Substitutions in a nanobody against phosphoribosyl-ATP pyrophosphatase

Our target is phosphoribosyl-ATP pyrophosphatase from a Candidatus Bathyarchaeota archaeon: MTLEYLNELFEVIKRRVREKPEGSYVASIVKEGVDRVLGKFGEEAFEFASAVCGSGNKVSEAADLLFHYLIVLAASGIELEDVVKELEGRRRH

Our starting binder is this nanobody: QLQLVESGGGLVQAGGSMRLSCAASRNIKYFSVGWHRQAPGKQRELVAKINLAGTDYADSVKGRFTISRDNTKNTVYLQMNSLKVEDTAVYYCAAWDEMSDRYYWGQGTQVTVSS

A model of the two together, with the target as the first chain:
């Protein structure tokens, strides 16, 4: 399933954050610190909003934003599954 | 699959300039893309690389070469100024997709600098 790919991607991102291989974009922005990671996330949020309001490629910008959201989670020690569990807990009954 | 096609090489006089292009068959926004070169009888060496976080250069080309990209054209460029005879080599474009851990190489383009 395509949604299972999100878990696989998140695991790759966590490895890049942990291992910091040469040439990795993820590792590069994490090495620069949390402000850099959050800055890139904010940029992509703006690009997505701009695409929704305009004629940009909405799906591409949504994917970019989702990718950077996962980087923020990994860099902050937040598990994707815990975010999903939080949302699932709101659904009760 | 990703295909990389280099162009722009040729013969140039020492002190001259040349621009290489690396056209990708699909989006390479999050890839690490670099130019490598291999002179006759020597090992292939990294010349310059670019990703969304920035650029990096070999010491031998700093201040003379500039790597850039145009994501709307899926193309990476190498602007080579103040060329020297020792810059003579086959120049290869290479890309690393860190999300899949796959590497891709172009076929190369010859750059010959004559004195």
């Amino acid at each position: 399933m395509t949604l299972e790919y999100l878990n696989e991607l998140f695991e790759v991102i966590k490895r890049r954050v942990r291992e910091k291989p040469e040439g990795s974009y993820v590792a590069s922005i994490v090495k620069e610190g949390v402000d850099r990671v959050l800055g890139k996330f904010g940029e992509e949020a703006f690009e997505f909003a701009s695409a929704v309001c305009g004629s940009g490629n909405k799906v591409s910008e949504a994917a970019d934003l989702l990718f950077h959201y996962l980087i923020v989670l990994a860099a902050s020690g937040i598990e994707l599954e815990d975010v999903v569990k939080e949302l699932e807990g709101r659904r009760r009954h | 699959q990703l295909q990389l096609v280099e162009s722009g090489g040729g013969l140039v006089q020492a002190g001259g300039s040349m621009r290489l292009s690396c056209a990708a068959s699909r989006n390479i926004k999050y890839f690490s893309v670099g130019w490598h070169r291999q002179a006759p009888g020597k090992q292939r060496e990294l010349v310059a690389k670019i990703n969304l976080a920035g650029t990096d250069y070999a010491d031998s080309v700093k201040g003379r070469f500039t790597i850039s990209r145009d994501n709307t054209k899926n193309t990476v460029y190498l602007q080579m100024n103040s060329l020297k005879v020792e810059d003579t080599a086959v120049y290869y474009c290479a890309a690393w997709d860190e999300m899949s851990d796959r590497y891709y190489w172009g076929q190369g383009t010859q750059v010959t600098v004559s004195s």

The site centres on a target loop, E22 to S24, and the helix that follows from Y25. Nearby target helices offer hydrophobic L9 and F67, basic R15 and R16, and acidic E44 and D64. We number each chain sequentially, without an antibody scheme. All structures and binding effects here come from computation rather than measurement. Each round alters the best design so far, which we call the parent.

We begin with Y30F+N51D+E98D, and the interface is predicted to bind far worse. In the parent, Y30 in CDR1 hydrogen-bonds to target D64, N51 in CDR2 to the target's G23 backbone, and E98 in CDR3 to target S24 and the Y25 backbone. Each substitution could disturb those bonds, but the variant cannot be placed reliably.

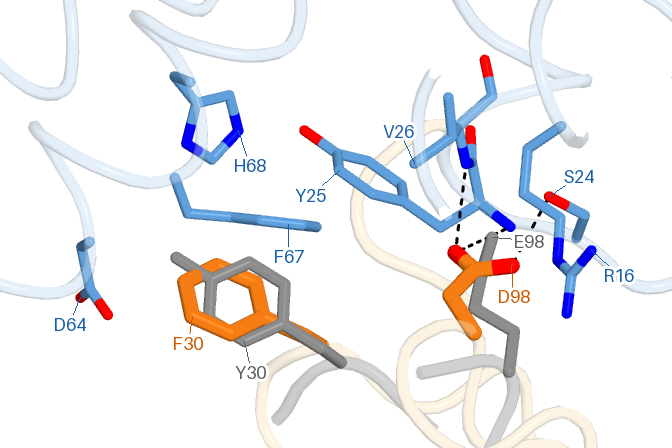
E98D and Y30F near target S24, Y25 and D64, with old side chains gray, new ones orange and target residues blue. Here and below, any dashes link polar atoms that lie close in one sampled model; the discussion ignores those that don't recur across predictions.

Predicted affinity following A53T+E98D turns out lower. T53 in CDR2 rests against target S28 and E32, and the shorter D98 gains a salt bridge to target R16. However, binder N51 loses its bond to the target's G23 backbone, which may outweigh the gains.

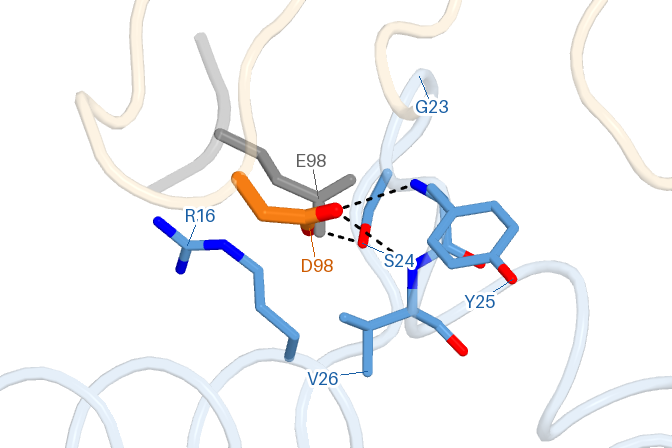
E98D beside target R16, S24, Y25 and V26.

With N51H+A53Y+M99V introduced, modelled affinity falls. The parent's M99 in CDR3 lies against target L9 and F67, which valine may be too short to reach, and two rings could crowd CDR2. Without a dependable pose, these remain guesses.

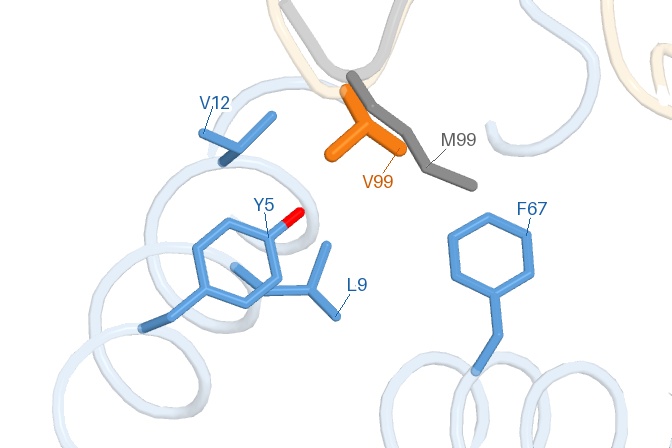
M99V with target Y5, L9, V12 and F67.

Once Y30L+A53M+W96Q is in place, the binder is expected to hold the target far more loosely. Two aromatic residues go: Y30, which lies against target Y25, D64, F67 and H68, and W96 in CDR3, which covers target P21, G23 and S24. Where their replacements sit is uncertain.

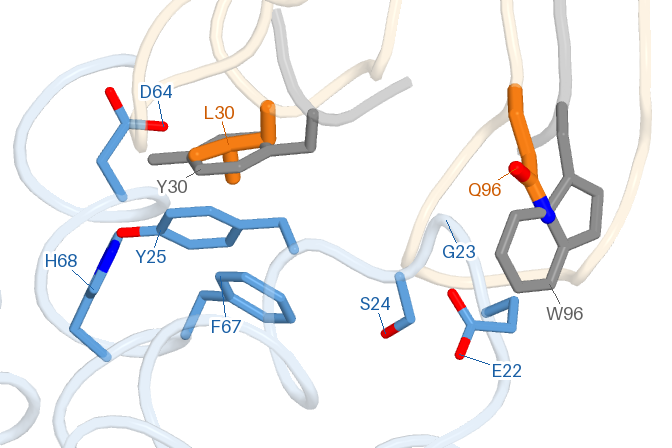
Y30L and W96Q with target G23, S24, Y25 and F67.

The W96Y+D101K variant should bind far less tightly than the parent. It shrinks the ring over the target loop and puts a positive CDR3 charge near target R16. Repulsion is plausible, though no clear binding mode emerges.

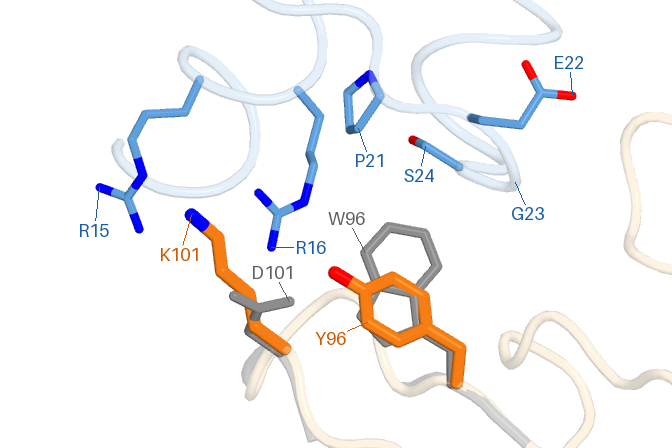
W96Y and D101K, laid onto the parent's pose, near target R15, R16 and P21 to S24.

For L52W+D101K, the interface is predicted to bind worse. The parent's L52 in CDR2 leans on target Y25, where tryptophan may be too bulky, and lysine again replaces an acid near target R16. The pose is too uncertain to check either idea.

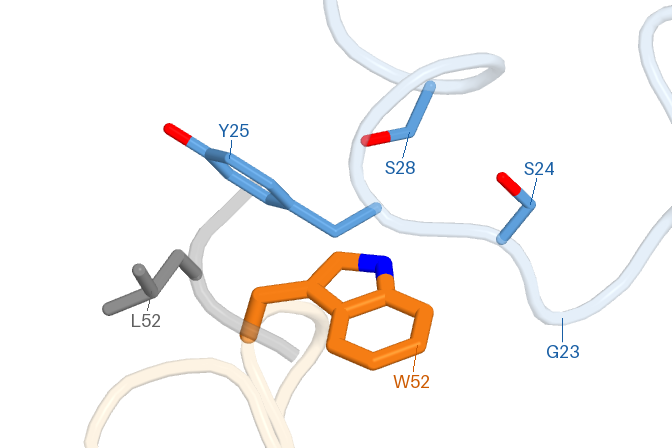
L52W beside target G23, S24, Y25 and S28.

Computed affinity following K29L+W96I+M99Y turns out higher, and this becomes the parent. I96 still covers target G23 and S24, while Y99 keeps the contact with target L9 and F67 and adds a backbone hydrogen bond to Y5. In CDR1, L29 gives up the salt bridge to target D64, and binder Y30 lets go of D64 too. Meanwhile, binder S32 bonds to the target's Y25 backbone, framework L46 meets target E22, and K49 in CDR2 meets target G23. A closer grip on the loop may repay the losses.

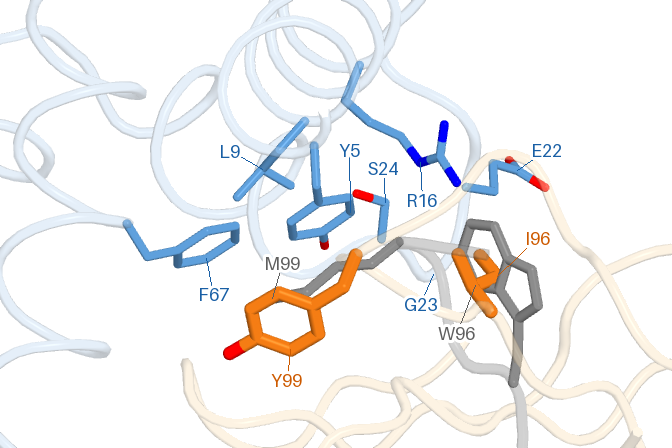
W96I and M99Y with target Y5, L9, G23, S24 and F67.

With S32N+A53W introduced, predicted affinity falls. Binder position 32 switches its bond from the target backbone at Y25 to G23, and binder N51 loses its hold on both. W53 reaches target F67, H68 and E44, but that apparently cannot make up for the disturbed loop contacts.

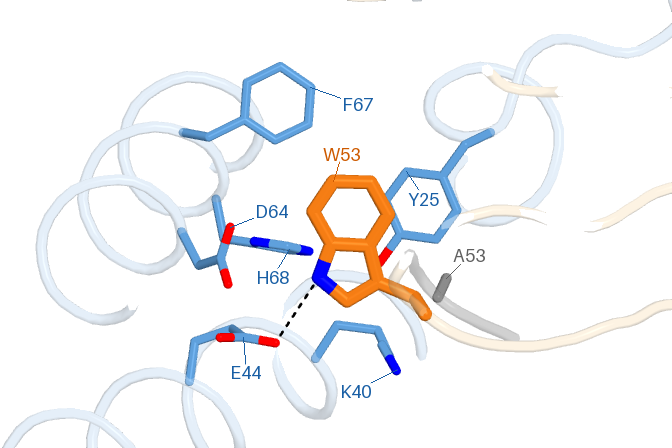
A53W near target Y25, E44, F67 and H68, with the parent laid onto the new pose.

Once Y30R+S32N+R102K is made, the binder is expected to hold on far more loosely. The parent's Y30 only grazes target S60, and R102 in CDR3 only grazes target R16. That casts suspicion on replacing S32, with its bond to the target backbone, although we have no trustworthy pose.

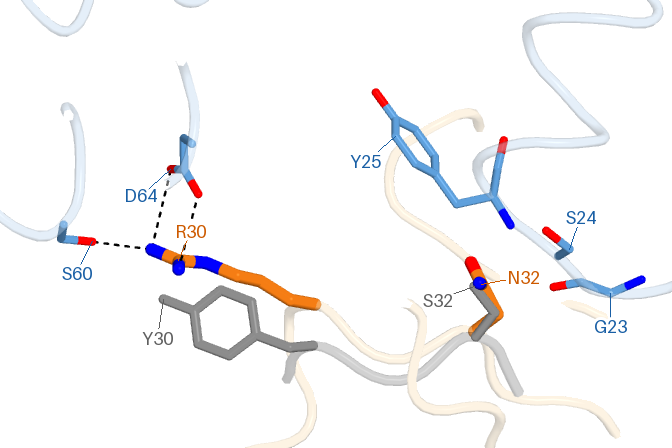
S32N and Y30R with target G23, Y25, S60 and D64.

The L52R+D101S+R102A variant should bind more tightly than the parent, and we carry it forward. R52 still lies along target Y25 and now forms salt bridges with E44 and D64. Arginine suits this spot, offering a hydrocarbon stem to the ring and a charged tip to the acids. S101 gives up a salt bridge to target R15, and A102 only brushes target R16. The new bridges are a plausible explanation, but the three substitutions are not tested separately.

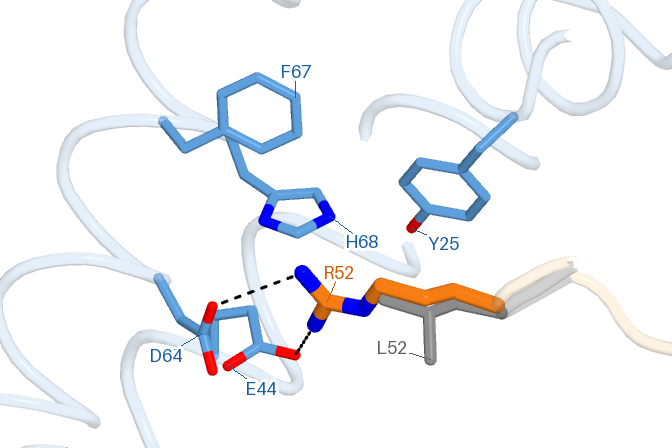
L52R with target Y25, E44 and D64.

For S32N+K49T+A53I, the modelled interface binds far worse. N32 and I53 both touch target Y25, but position 32 no longer bonds to its backbone. The shorter T49 loses lysine's hydrogen bond to target S28, and binder N51 releases target G23, Y25 and S28. Packing alone seems a poor replacement for this polar network.

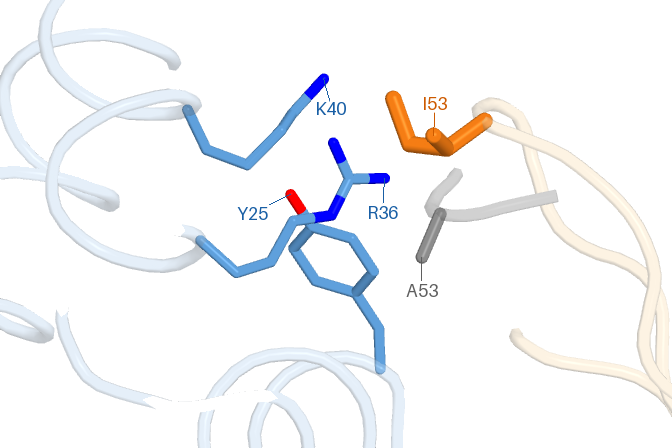
A53I near target Y25, R36 and K40, with the parent laid onto the new pose.

Predicted affinity following S32R+Y99N+A102S turns out far lower. The variant finds no convincing placement, so we reason from the parent. Arginine probably cannot fit where serine meets the target's Y25 backbone, and asparagine offers little to hydrophobic target L9 and F67.

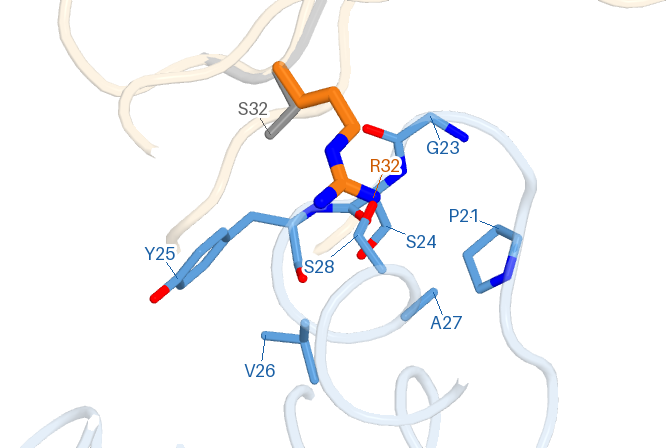
S32R, laid onto the parent's pose, near target G23 to S28.

With S32D+N51L+E98T introduced, computed affinity falls steeply. In the parent, all three side chains hydrogen-bond to the target between G23 and S28, and E98 also pairs with target R16. Leucine's side chain cannot form such bonds and threonine has no charge, which may explain the drop, though the new contacts are unresolved.

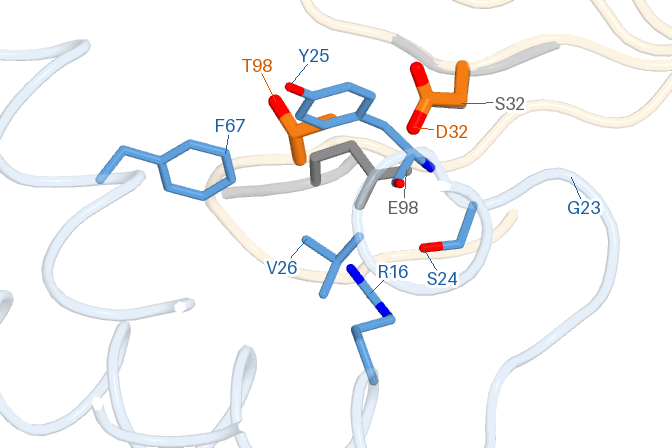
E98T and S32D, laid onto the parent's pose, near target R16, S24 and Y25.

Once N51S+Y99I is in place, the binder is predicted to hold the target far more loosely. Serine may be too short to link target G23 and S28, and branched isoleucine may fit target L9 and F67 less well than a flat ring. No reliable structure confirms this.

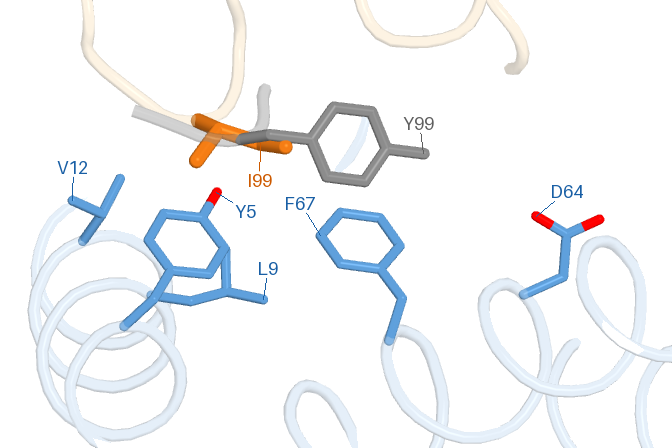
Y99I with target Y5, L9, V12 and F67.

The E98Q+S101D variant should bind far less tightly than the parent. Glutamine keeps glutamate's shape but lacks the charge for the salt bridge to target R16. Since earlier parents tolerate D101, E98Q is the likelier cause, although the variant's pose is unsettled.

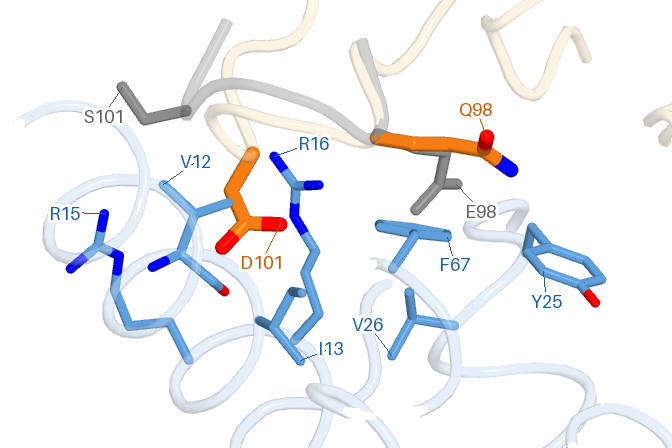
E98Q and S101D, laid onto the parent's pose, near target R15, R16 and Y25.

For S32R+S100T, the interface is predicted to bind far worse. S100 in CDR3 bonds to target R16 through its backbone, as threonine could in principle. Crowding by R32 near target Y25 therefore seems more likely, but again we lack a firm pose.

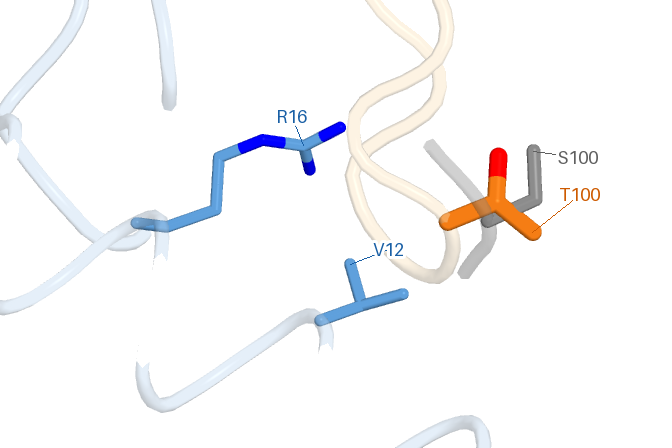
S100T, laid onto the parent's pose, beside target V12 and R16.

Computed affinity following F31L+Y103T turns out higher, and we keep both substitutions. Position 31 in CDR1 has no lasting target contact before or after, and position 103 in CDR3 loses only a glancing touch on target E22. The contacts do not explain this gain.

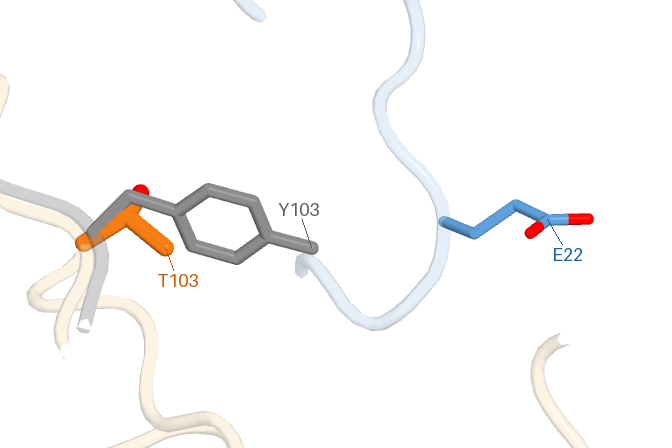
Y103T with target E22.

The best design therefore carries K29L+F31L+L52R+W96I+M99Y+D101S+R102A+Y103T. It is predicted to bind far better than the start, with moderate confidence in the modelled interface.

Here is its sequence: QLQLVESGGGLVQAGGSMRLSCAASRNILYLSVGWHRQAPGKQRELVAKINRAGTDYADSVKGRFTISRDNTKNTVYLQMNSLKVEDTAVYYCAAIDEYSSATYWGQGTQVTVSS

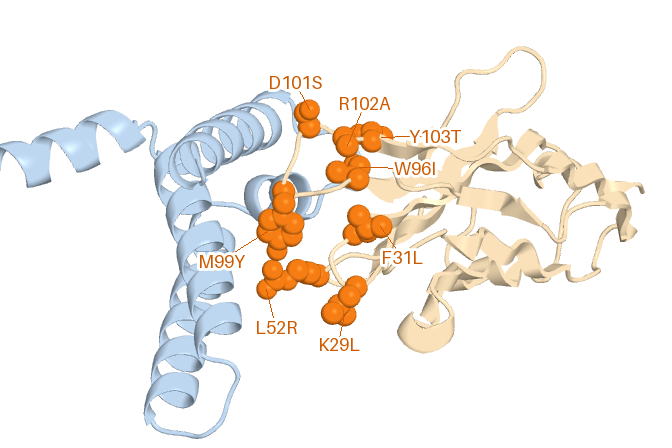
The whole final complex, with the target pale blue, the binder pale orange and side chains that differ from the start as orange spheres.

So what does this target want? The predictions favor a polar grip on its G23 to S28 stretch, supplied by the binder's small S32, long K49, amide-bearing N51 and acidic E98, which also pairs with target R16. They favor arginine at binder position 52 to reach target E44 and D64, tyrosine at 99 against target F67, and aliphatic L46 and I96 over the target loop.

They disfavor binders with larger residues at 32 or 53, lysine at 101, shorter side chains at 99, or replacements for N51 or E98. Because every substitution comes with others, these preferences are inferences, but they suggest preserving the hydrogen bonds around the target loop before adding contacts elsewhere.